Biochemist: The target is a bacterial fructose-bisphosphatase: MDGSSNIDANVSIGTLFGIYRRKTISTGECTPSDVLQPAKSLVAAGYIVYGSSTMLVYTTGQGVHGFTLDPSVGEFLLSHEEIEIPKRGSIYSCNEANFPLWSEGVRRYVADFKAKPERQAKSRYIGSLVADFHRTLLYGGIFLYPRDKRYPTGKLRLLYEAGPLSFLAQQAGGRGSDGVKPIVDIVPDKVHQRTSLFIGSEEDILEAEDYIKRFGDSL

The starting binder is a nanobody: QVQLVESGGGLVQAGGSLRLSCAASGYTGSIFFNGWYRQAPGKERELVAGIIVIVGTTYYADSVKGRFTISRDNAKNTVYLQMNSLKPEDTAVYYCAALVISSEVNLYWGQGTQVTVSS

Predicted complex (target, then binder):
């Protein structure tokens, strides 16, 4: 999705990167031996998102900051300092066409999110990983791309997608999870290893994990 | 067309100093990150020092903290590594790296410069 296949879309496409202490920088493609480290070991991670303006968002482990391209000067200027994800939000973000393919825990979580009037639930889904994450970073809630019957280990790549995003989320006071545990703690076994992703506001992610524990993650 | 040109490597006695330089040219966009990596024979490449260009934040491997200093001359697009109190275990090929942001994010490497520290 965000690596190579979305370049033709009219919707803006971000570029996601990670920098590791002992190995080469990951920019969506990398050699297998250089980057098999957990995301908690990142020196830096970030992305570029393209929309009505171009924004660079990154962390070095000291909070998350945003820079917006000023086209009149051709430089990135600080526009968002110390971005913090709200602890709880009203937005859920997923491809709901996949609902029948999810586990009972995930289906129940999303259904209950929608059914609670006090949440004032809003559905937002762009279908671009970086764009959906960027909205979640700024406004809170949850973005989820669960494993399902079609992709029993998940679709997103742990090393160069879910990992860097989870590191960013953590540095902004949020959480990235595979439904059971923090993504940032997972040591990858393979460069192209897949995972589920539940990412956003800490309280919303913890609630999703609780639903999965109580109602099951079986496909 | 993107070129990273390293200089300043060589042979030095333990306890000595070297200053590495890396000049960047031919890129489109902005340099987000400069790093100095090193690779000893039979070892994996490792980041020894890095700088996030926009904010000037620096990073050092534990093995070089207090001895190495990364700095950057933004007007010349040149990054430096001042290496003091050199030890034989610092012997390696040192590579300059630049992460360049434009319509894509690309990582570029220099050709490397040998640093040899004799005991």
């Amino acid at each position: 999705m965000d690596g190579s296949s979305n370049i033709d879309a009219n919707v803006s496409i971000g570029t996601l990167f990670g920098i590791y202490r002992r190995k080469t920088i990951s920019t969506g493609e990398c050699t297998p031996s250089d980057v098999l480290q957990p995301a908690k070991s990142l020196v830096a991670a970030g992305y570029i998102v393209y929309g009505s303006s171009t924004m660079l968002v990154y962390t070095t482990g000291q909070g998350v900051h945003g820079f917006t391209l000023d086209p009149s000067v051709g430089e990135f200027l600080l526009s968002h300092e110390e971005i913090e994800i709200p602890k709880r939000g009203s937005i859920y973000s997923c491809n709901e066409a996949n609902f029948p393919l999810w586990s009972e825990g995930v289906r129940r979580y999303v259904a209950d999110f929608k059914a609670k009037p006090e949440r004032q639930a809003k559905s937002r889904y762009i279908g671009s990983l970086v764009a959906d994450f960027h909205r979640t970073l700024l406004y809170g809630g949850i973005f989820l791309y669960p494993r399902d019957k079609r992709y029993p280990t998940g679709k997103l790549r742990l090393l160069y997608e879910a990992g860097p995003l989870s590191f960013l989320a953590q540095q902004a006071g949020g959480r990235g999870s595979d439904g059971v545990k923090p993504i940032v703690d997972i040591v990858p076994d393979k460069v192209h290893q897949r995972t589920s992703l539940f990412i956003g506001s800490e309280e919303d992610i913890l609630e999703a994990e609780d639903y999965i524990k109580r109602f099951g993650d079986s496909l | 067309q993107v070129q990273l040109v390293e200089s300043g490597g060589g042979l030095v006695q333990a306890g000595g100093s070297l200053r590495l330089s890396c000049a960047a040219s031919g890129y489109t966009g902005s340099i987000f990150f400069n790093g100095w990596y090193r690779q000893a024979p039979g070892k994996e490449r490792e980041l020894v020092a890095g700088i996030i260009v926009i904010v000037g934040t620096t990073y050092y491997a534990d093995s070089v903290k207090g001895r190495f200093t990364i700095s950057r001359d933004n007007a010349k697009n040149t990054v430096y590594l001042q290496m003091n109190s050199l030890k034989p275990e610092d012997t390696a090929v040192y590579y300059c790296a630049a992460l360049v942001i434009s319509s894509e994010v690309n990582l570029y490497w220099g050709q490397g410069t040998q640093v040899t520290v004799s005991s």

Where does it sit?

Structural biologist: On strands bearing hydrophobic target residues such as F17, I19, I48, L56, Y58 and F76, beside a loop carrying R22, K23 and I25. Both the structures and each change's effect on binding are computed, not measured. Numbering runs sequentially along each chain, without an antibody scheme.

Biochemist: What do the binder changes V55I, Y59F and I101G do?

Structural biologist: V55 grazes target Y58 and F67, Y59 contacts target V43 and hydrogen-bonds to T60, and I101 rests on target I48 and L56. The variant ranks far worse, with no reliable pose. Losing the tyrosine hydroxyl or the isoleucine side chain could be responsible. The starting design remains the parent.

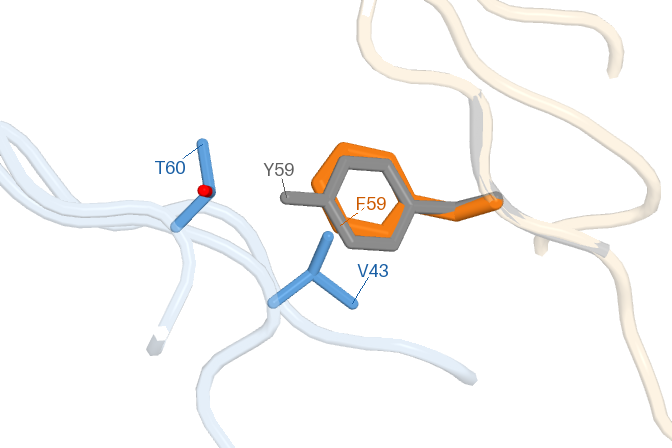
Y59F overlaid on the parent's pose near target V43 and T60, with the old side chain gray, the new orange and target residues blue. Dashes in these pictures mark polar contacts in a single prediction; only those that persist from model to model count as bonds in the text.

Biochemist: And I52Y, Y59F and L107M?

Structural biologist: In CDR2, I52 meets target Y58 and Y59 meets target V43 and T60; in CDR3, L107 meets target I25. This scores far below the parent and cannot be placed confidently. Tyrosine may crowd position 52, though both rounds so far also remove the Y59 hydroxyl.

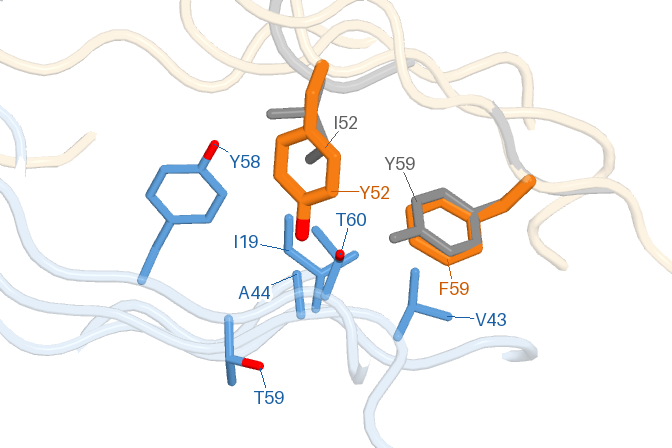
I52Y and Y59F overlaid on the parent's pose, near target V43, Y58 and T60.

Biochemist: What about L99I and I101D in CDR3?

Structural biologist: L99 lies against target F17 and I25, and I101 against target I48 and L56. The pair is predicted to diminish binding sharply. No dependable pose emerges, but burying aspartate's charge among hydrophobic residues is probably costly.

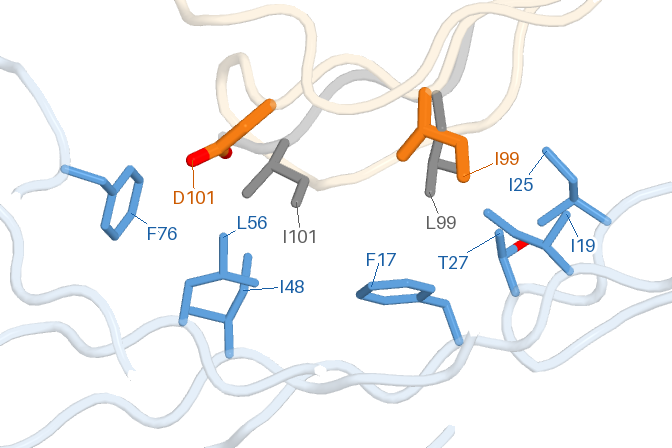
L99I and I101D overlaid on the parent's pose, near target F17, I25, I48 and L56.

Biochemist: How do V55G, S103R and E104P fare?

Structural biologist: V55 brushes target Y58 and F67, E104 brushes target T15 and Y50, and S103 has a backbone hydrogen bond to that Y50. The variant ranks better and becomes the parent. In a shifted pose, R103 contacts target Y50, P104 contacts target G14, and G55 has no stable partner. Binder E44 switches its salt bridge from target K23 to R22, and V105 gains a backbone hydrogen bond to target S12, while F33 and L99 leave target I25. Proline may help by stiffening CDR3, but its effect is not isolated.

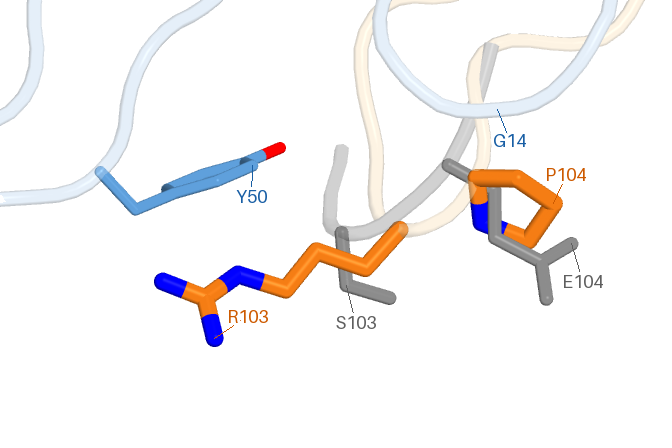
S103R and E104P near target G14 and Y50, with the old binder overlaid on the new pose.

Biochemist: What happens with S30I, T57S and R103Q?

Structural biologist: S30 and T57 have no consistent contacts, while R103 leans on target Y50. The modelled interface improves greatly, and all three changes carry forward. I30 reaches target F76, S57 skims target T60, and Q103 stays on target Y50. As the pose shifts, binder Y37 gains target K23 and I25, and binder L107 gains that I25, although V105 loses target S12 and F17. Covering an aromatic ring with isoleucine plausibly contributes.

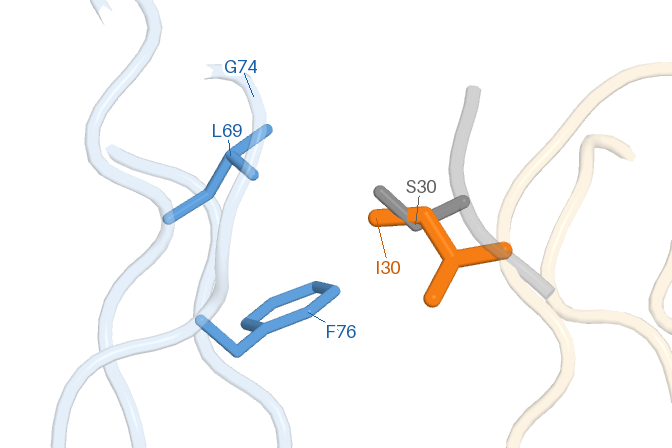
S30I near target L69, G74 and F76.

Biochemist: And L99K, Q103M and L107V?

Structural biologist: The old residues touch target F17, Y50 and I25, respectively. This round ranks far worse. The nanobody sits differently: K99 forms a salt bridge with target E75, M103 meets target Y58 and H65, and V107 has no regular partner. Lysine's charge may be incompatible with the original hydrophobic patch.

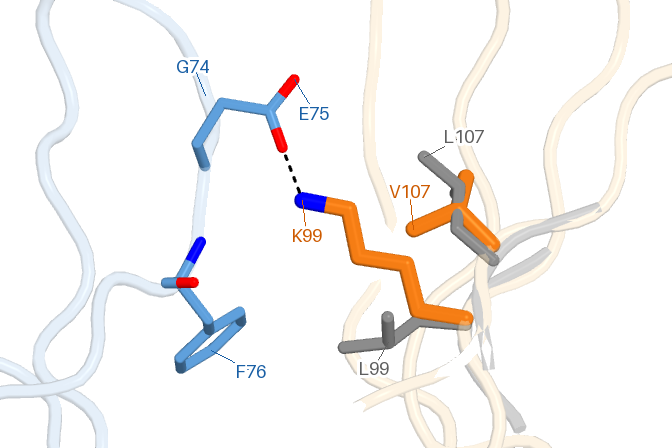
L99K and L107V with target G74, E75 and F76, the old binder overlaid on the new pose.

Biochemist: What comes of I30L, A97L and P104S?

Structural biologist: I30 contacts target F76, A97 just reaches target I25, and P104 sits against target G14. The modelled interface deteriorates markedly. L30 retains target F76, L97 finds no lasting contact, and S104 grazes target T15. V105 regains target F17, but I101 and Q103 lose target F76 and Y50, perhaps because CDR3 loosens without proline.

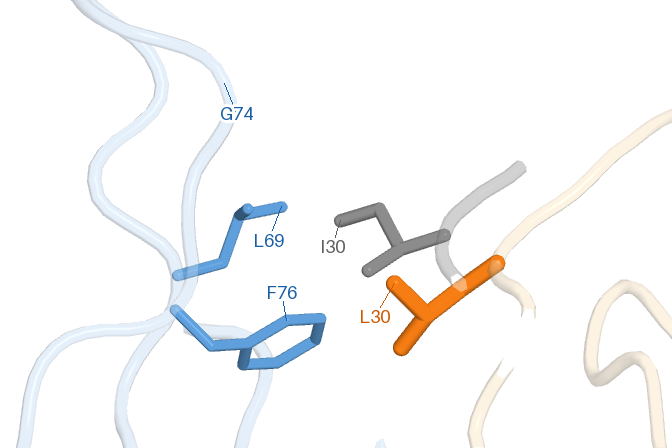
I30L near target L69, G74 and F76.

Biochemist: How about S57N, V105Y and L107K?

Structural biologist: S57 skims target T60. V105 contacts target G14 and T15, with a backbone hydrogen bond to the glycine, and L107 covers target I25. The result scores far below the parent. The pose shifts, bringing N57 to target Y50 and K107 into a salt bridge with target E75, while Y105 only brushes target Y58 and F76. E44 loses target R22 and V35, so the new salt bridge apparently cannot repay the displaced contacts.

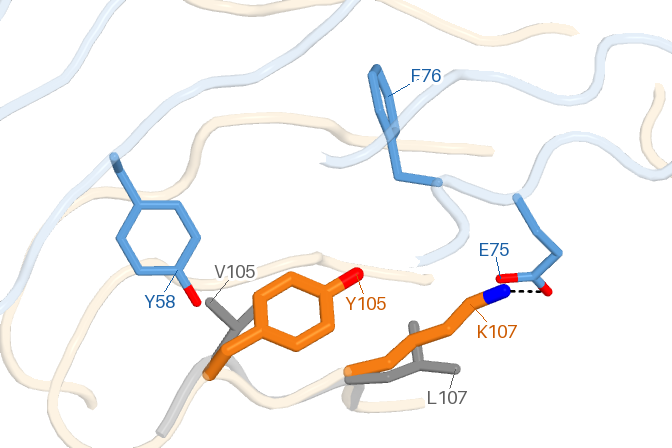
V105Y and L107K near target Y58, E75 and F76, with the old binder overlaid on the new pose.

Biochemist: What do V53L and G56S do?

Structural biologist: Neither old CDR2 residue consistently touches the target. The pair is predicted to boost binding and joins the parent. The replacements make no stable contacts either, but I54 gains target L56 and W109 gains target I25, while I52 loses target T60. The benefit may be indirect, through loop shape.

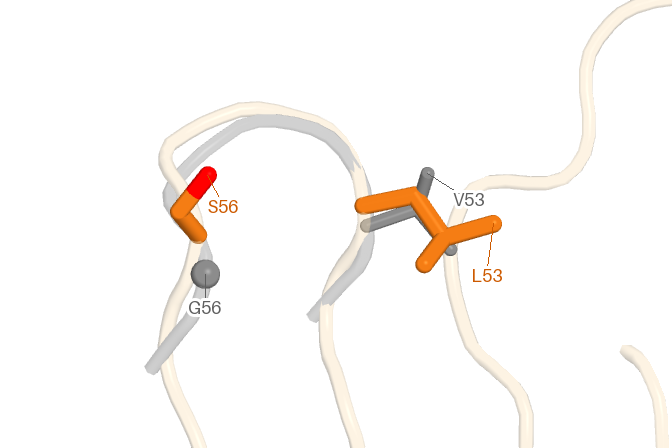
V53L and G56S, with no target residue close enough to draw.

Biochemist: And Y59V, L99F and Q103M?

Structural biologist: Y59 meets target V43, L99 nestles among target F17, I19 and I25, and Q103 meets target Y50. This variant ranks far worse. V59 and M103 keep those partners, but F99 keeps only target F17. Binder Y37, I101 and W109 lose target K23, F76 and I25, respectively. The rigid ring may fit less well than leucine.

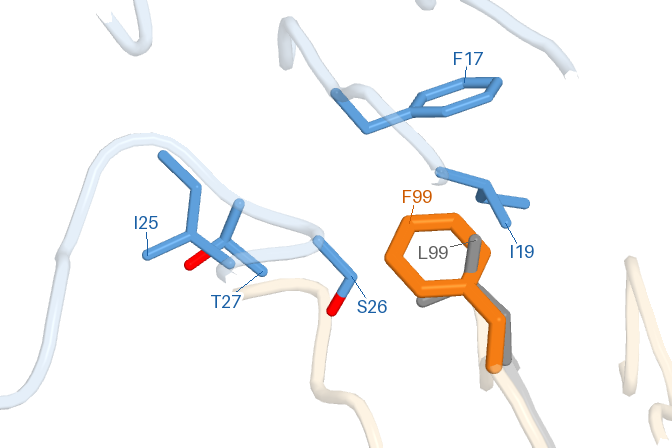
L99F near target F17, I19 and I25.

Biochemist: What follows from I30E and V105T?

Structural biologist: I30 rests on target F76 and V105 on target T15. Predicted binding diminishes steeply. E30 hardly reaches its partner, while T105 keeps its own; Y37, E44 and I101 lose target I25, V35 and L56. Both changes add polarity where nonpolar packing seems preferable.

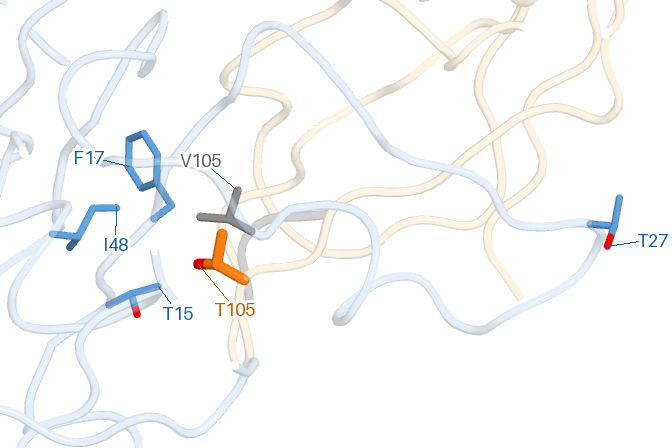
V105T near target T15, F17, T27 and I48.

Biochemist: How do F33W, I54Y and I101L compare?

Structural biologist: F33 touches target I19. I54 contacts target L56, F67 and F76, with a backbone hydrogen bond to Y58, and I101 contacts target I48, L56 and F76. The variant scores far below the parent, without a credible pose. Larger rings and altered branching may spoil a close fit.

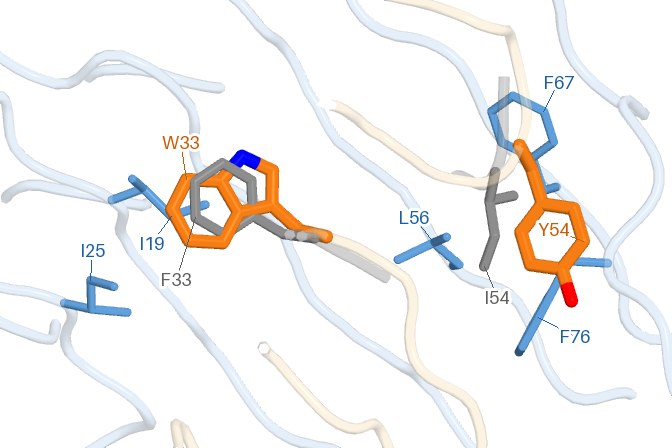
I54Y and F33W overlaid on the parent's pose, near target I19, L56, F67 and F76.

Biochemist: What about I30V, F32P and G55R?

Structural biologist: I30 meets target F76, F32 spans target F17, L56 and Y58, and G55 grazes target Y58 and F67. The design ranks far worse and its placement is uncertain. Proline removes a central aromatic ring and may distort CDR1, though the other changes could contribute.

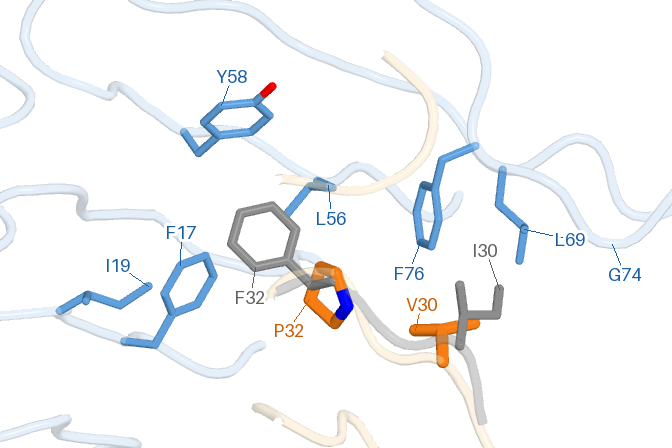
F32P and I30V overlaid on the parent's pose, near target F17, L56, Y58 and F76.

Biochemist: And I54T, I101F and V105A?

Structural biologist: I54 and I101 share target L56 and F76, also reaching F67 and I48 respectively, while V105 contacts target T15. These changes are predicted to diminish binding greatly, leaving no trustworthy pose. Threonine and alanine offer less nonpolar surface, and phenylalanine may be too bulky.

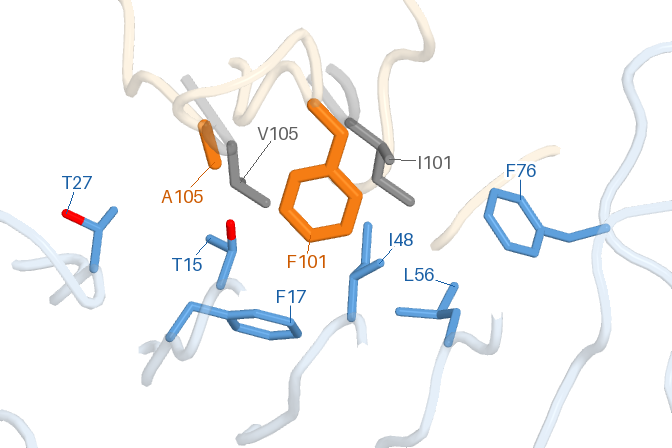
I101F and V105A near target T15, I48, L56 and F76.

Biochemist: What do F33V and I52D give?

Structural biologist: F33 lies on target I19 and I52 on target Y58. The pair scores far below the parent. With no reliable pose to inspect, shorter reach at 33 and a buried charge at 52 are only likely explanations.

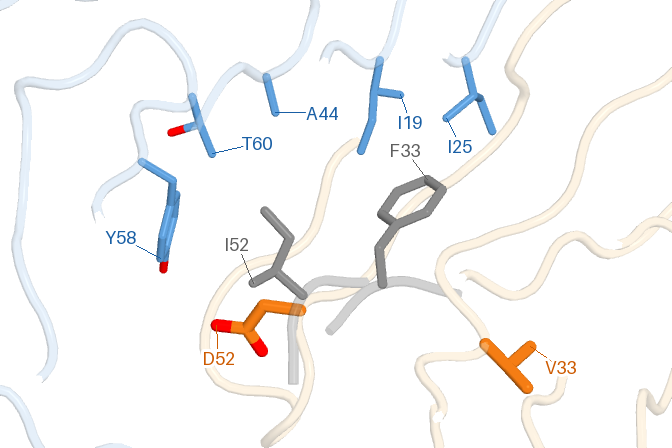
I52D and F33V overlaid on the parent's pose, near target I19, I25, Y58 and T60.

Biochemist: Which design is best overall?

Structural biologist: The one carrying S30I, V53L, V55G, G56S, T57S, S103Q and E104P. It ranks far better than the start, with a confidently predicted interface: QVQLVESGGGLVQAGGSLRLSCAASGYTGIIFFNGWYRQAPGKERELVAGIILIGSSTYYADSVKGRFTISRDNAKNTVYLQMNSLKPEDTAVYYCAALVISQPVNLYWGQGTQVTVSS

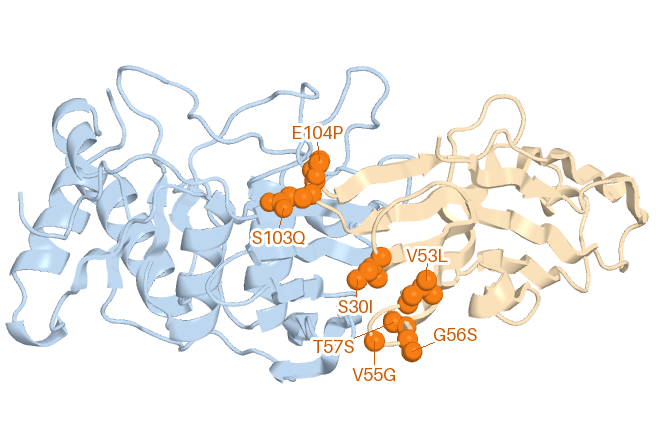
The final complex, with the target pale blue, the binder pale orange and side chains that differ from the start as orange spheres.

Biochemist: So what does this target want from a binder?

Structural biologist: The predictions favor closely fitted hydrophobic side chains across its strands: aromatic F32 and F33, and aliphatic I30, I52, I54, L99, I101 and V105 on the binder. Around them, Y59 covers target V43, while S102 and Q103 engage target Y50. Binder Y37, L107 and W109 gather on target I25. The framework also supplies E44's salt bridge to target R22, and backbone hydrogen bonds from R45 and L47 to target K23 and R21.

The predictions disfavor charges in the hydrophobic patch, bulkier rings at its packed positions, and trimming its central side chains. Because the changes come in groups, each preference for a single position remains an inference.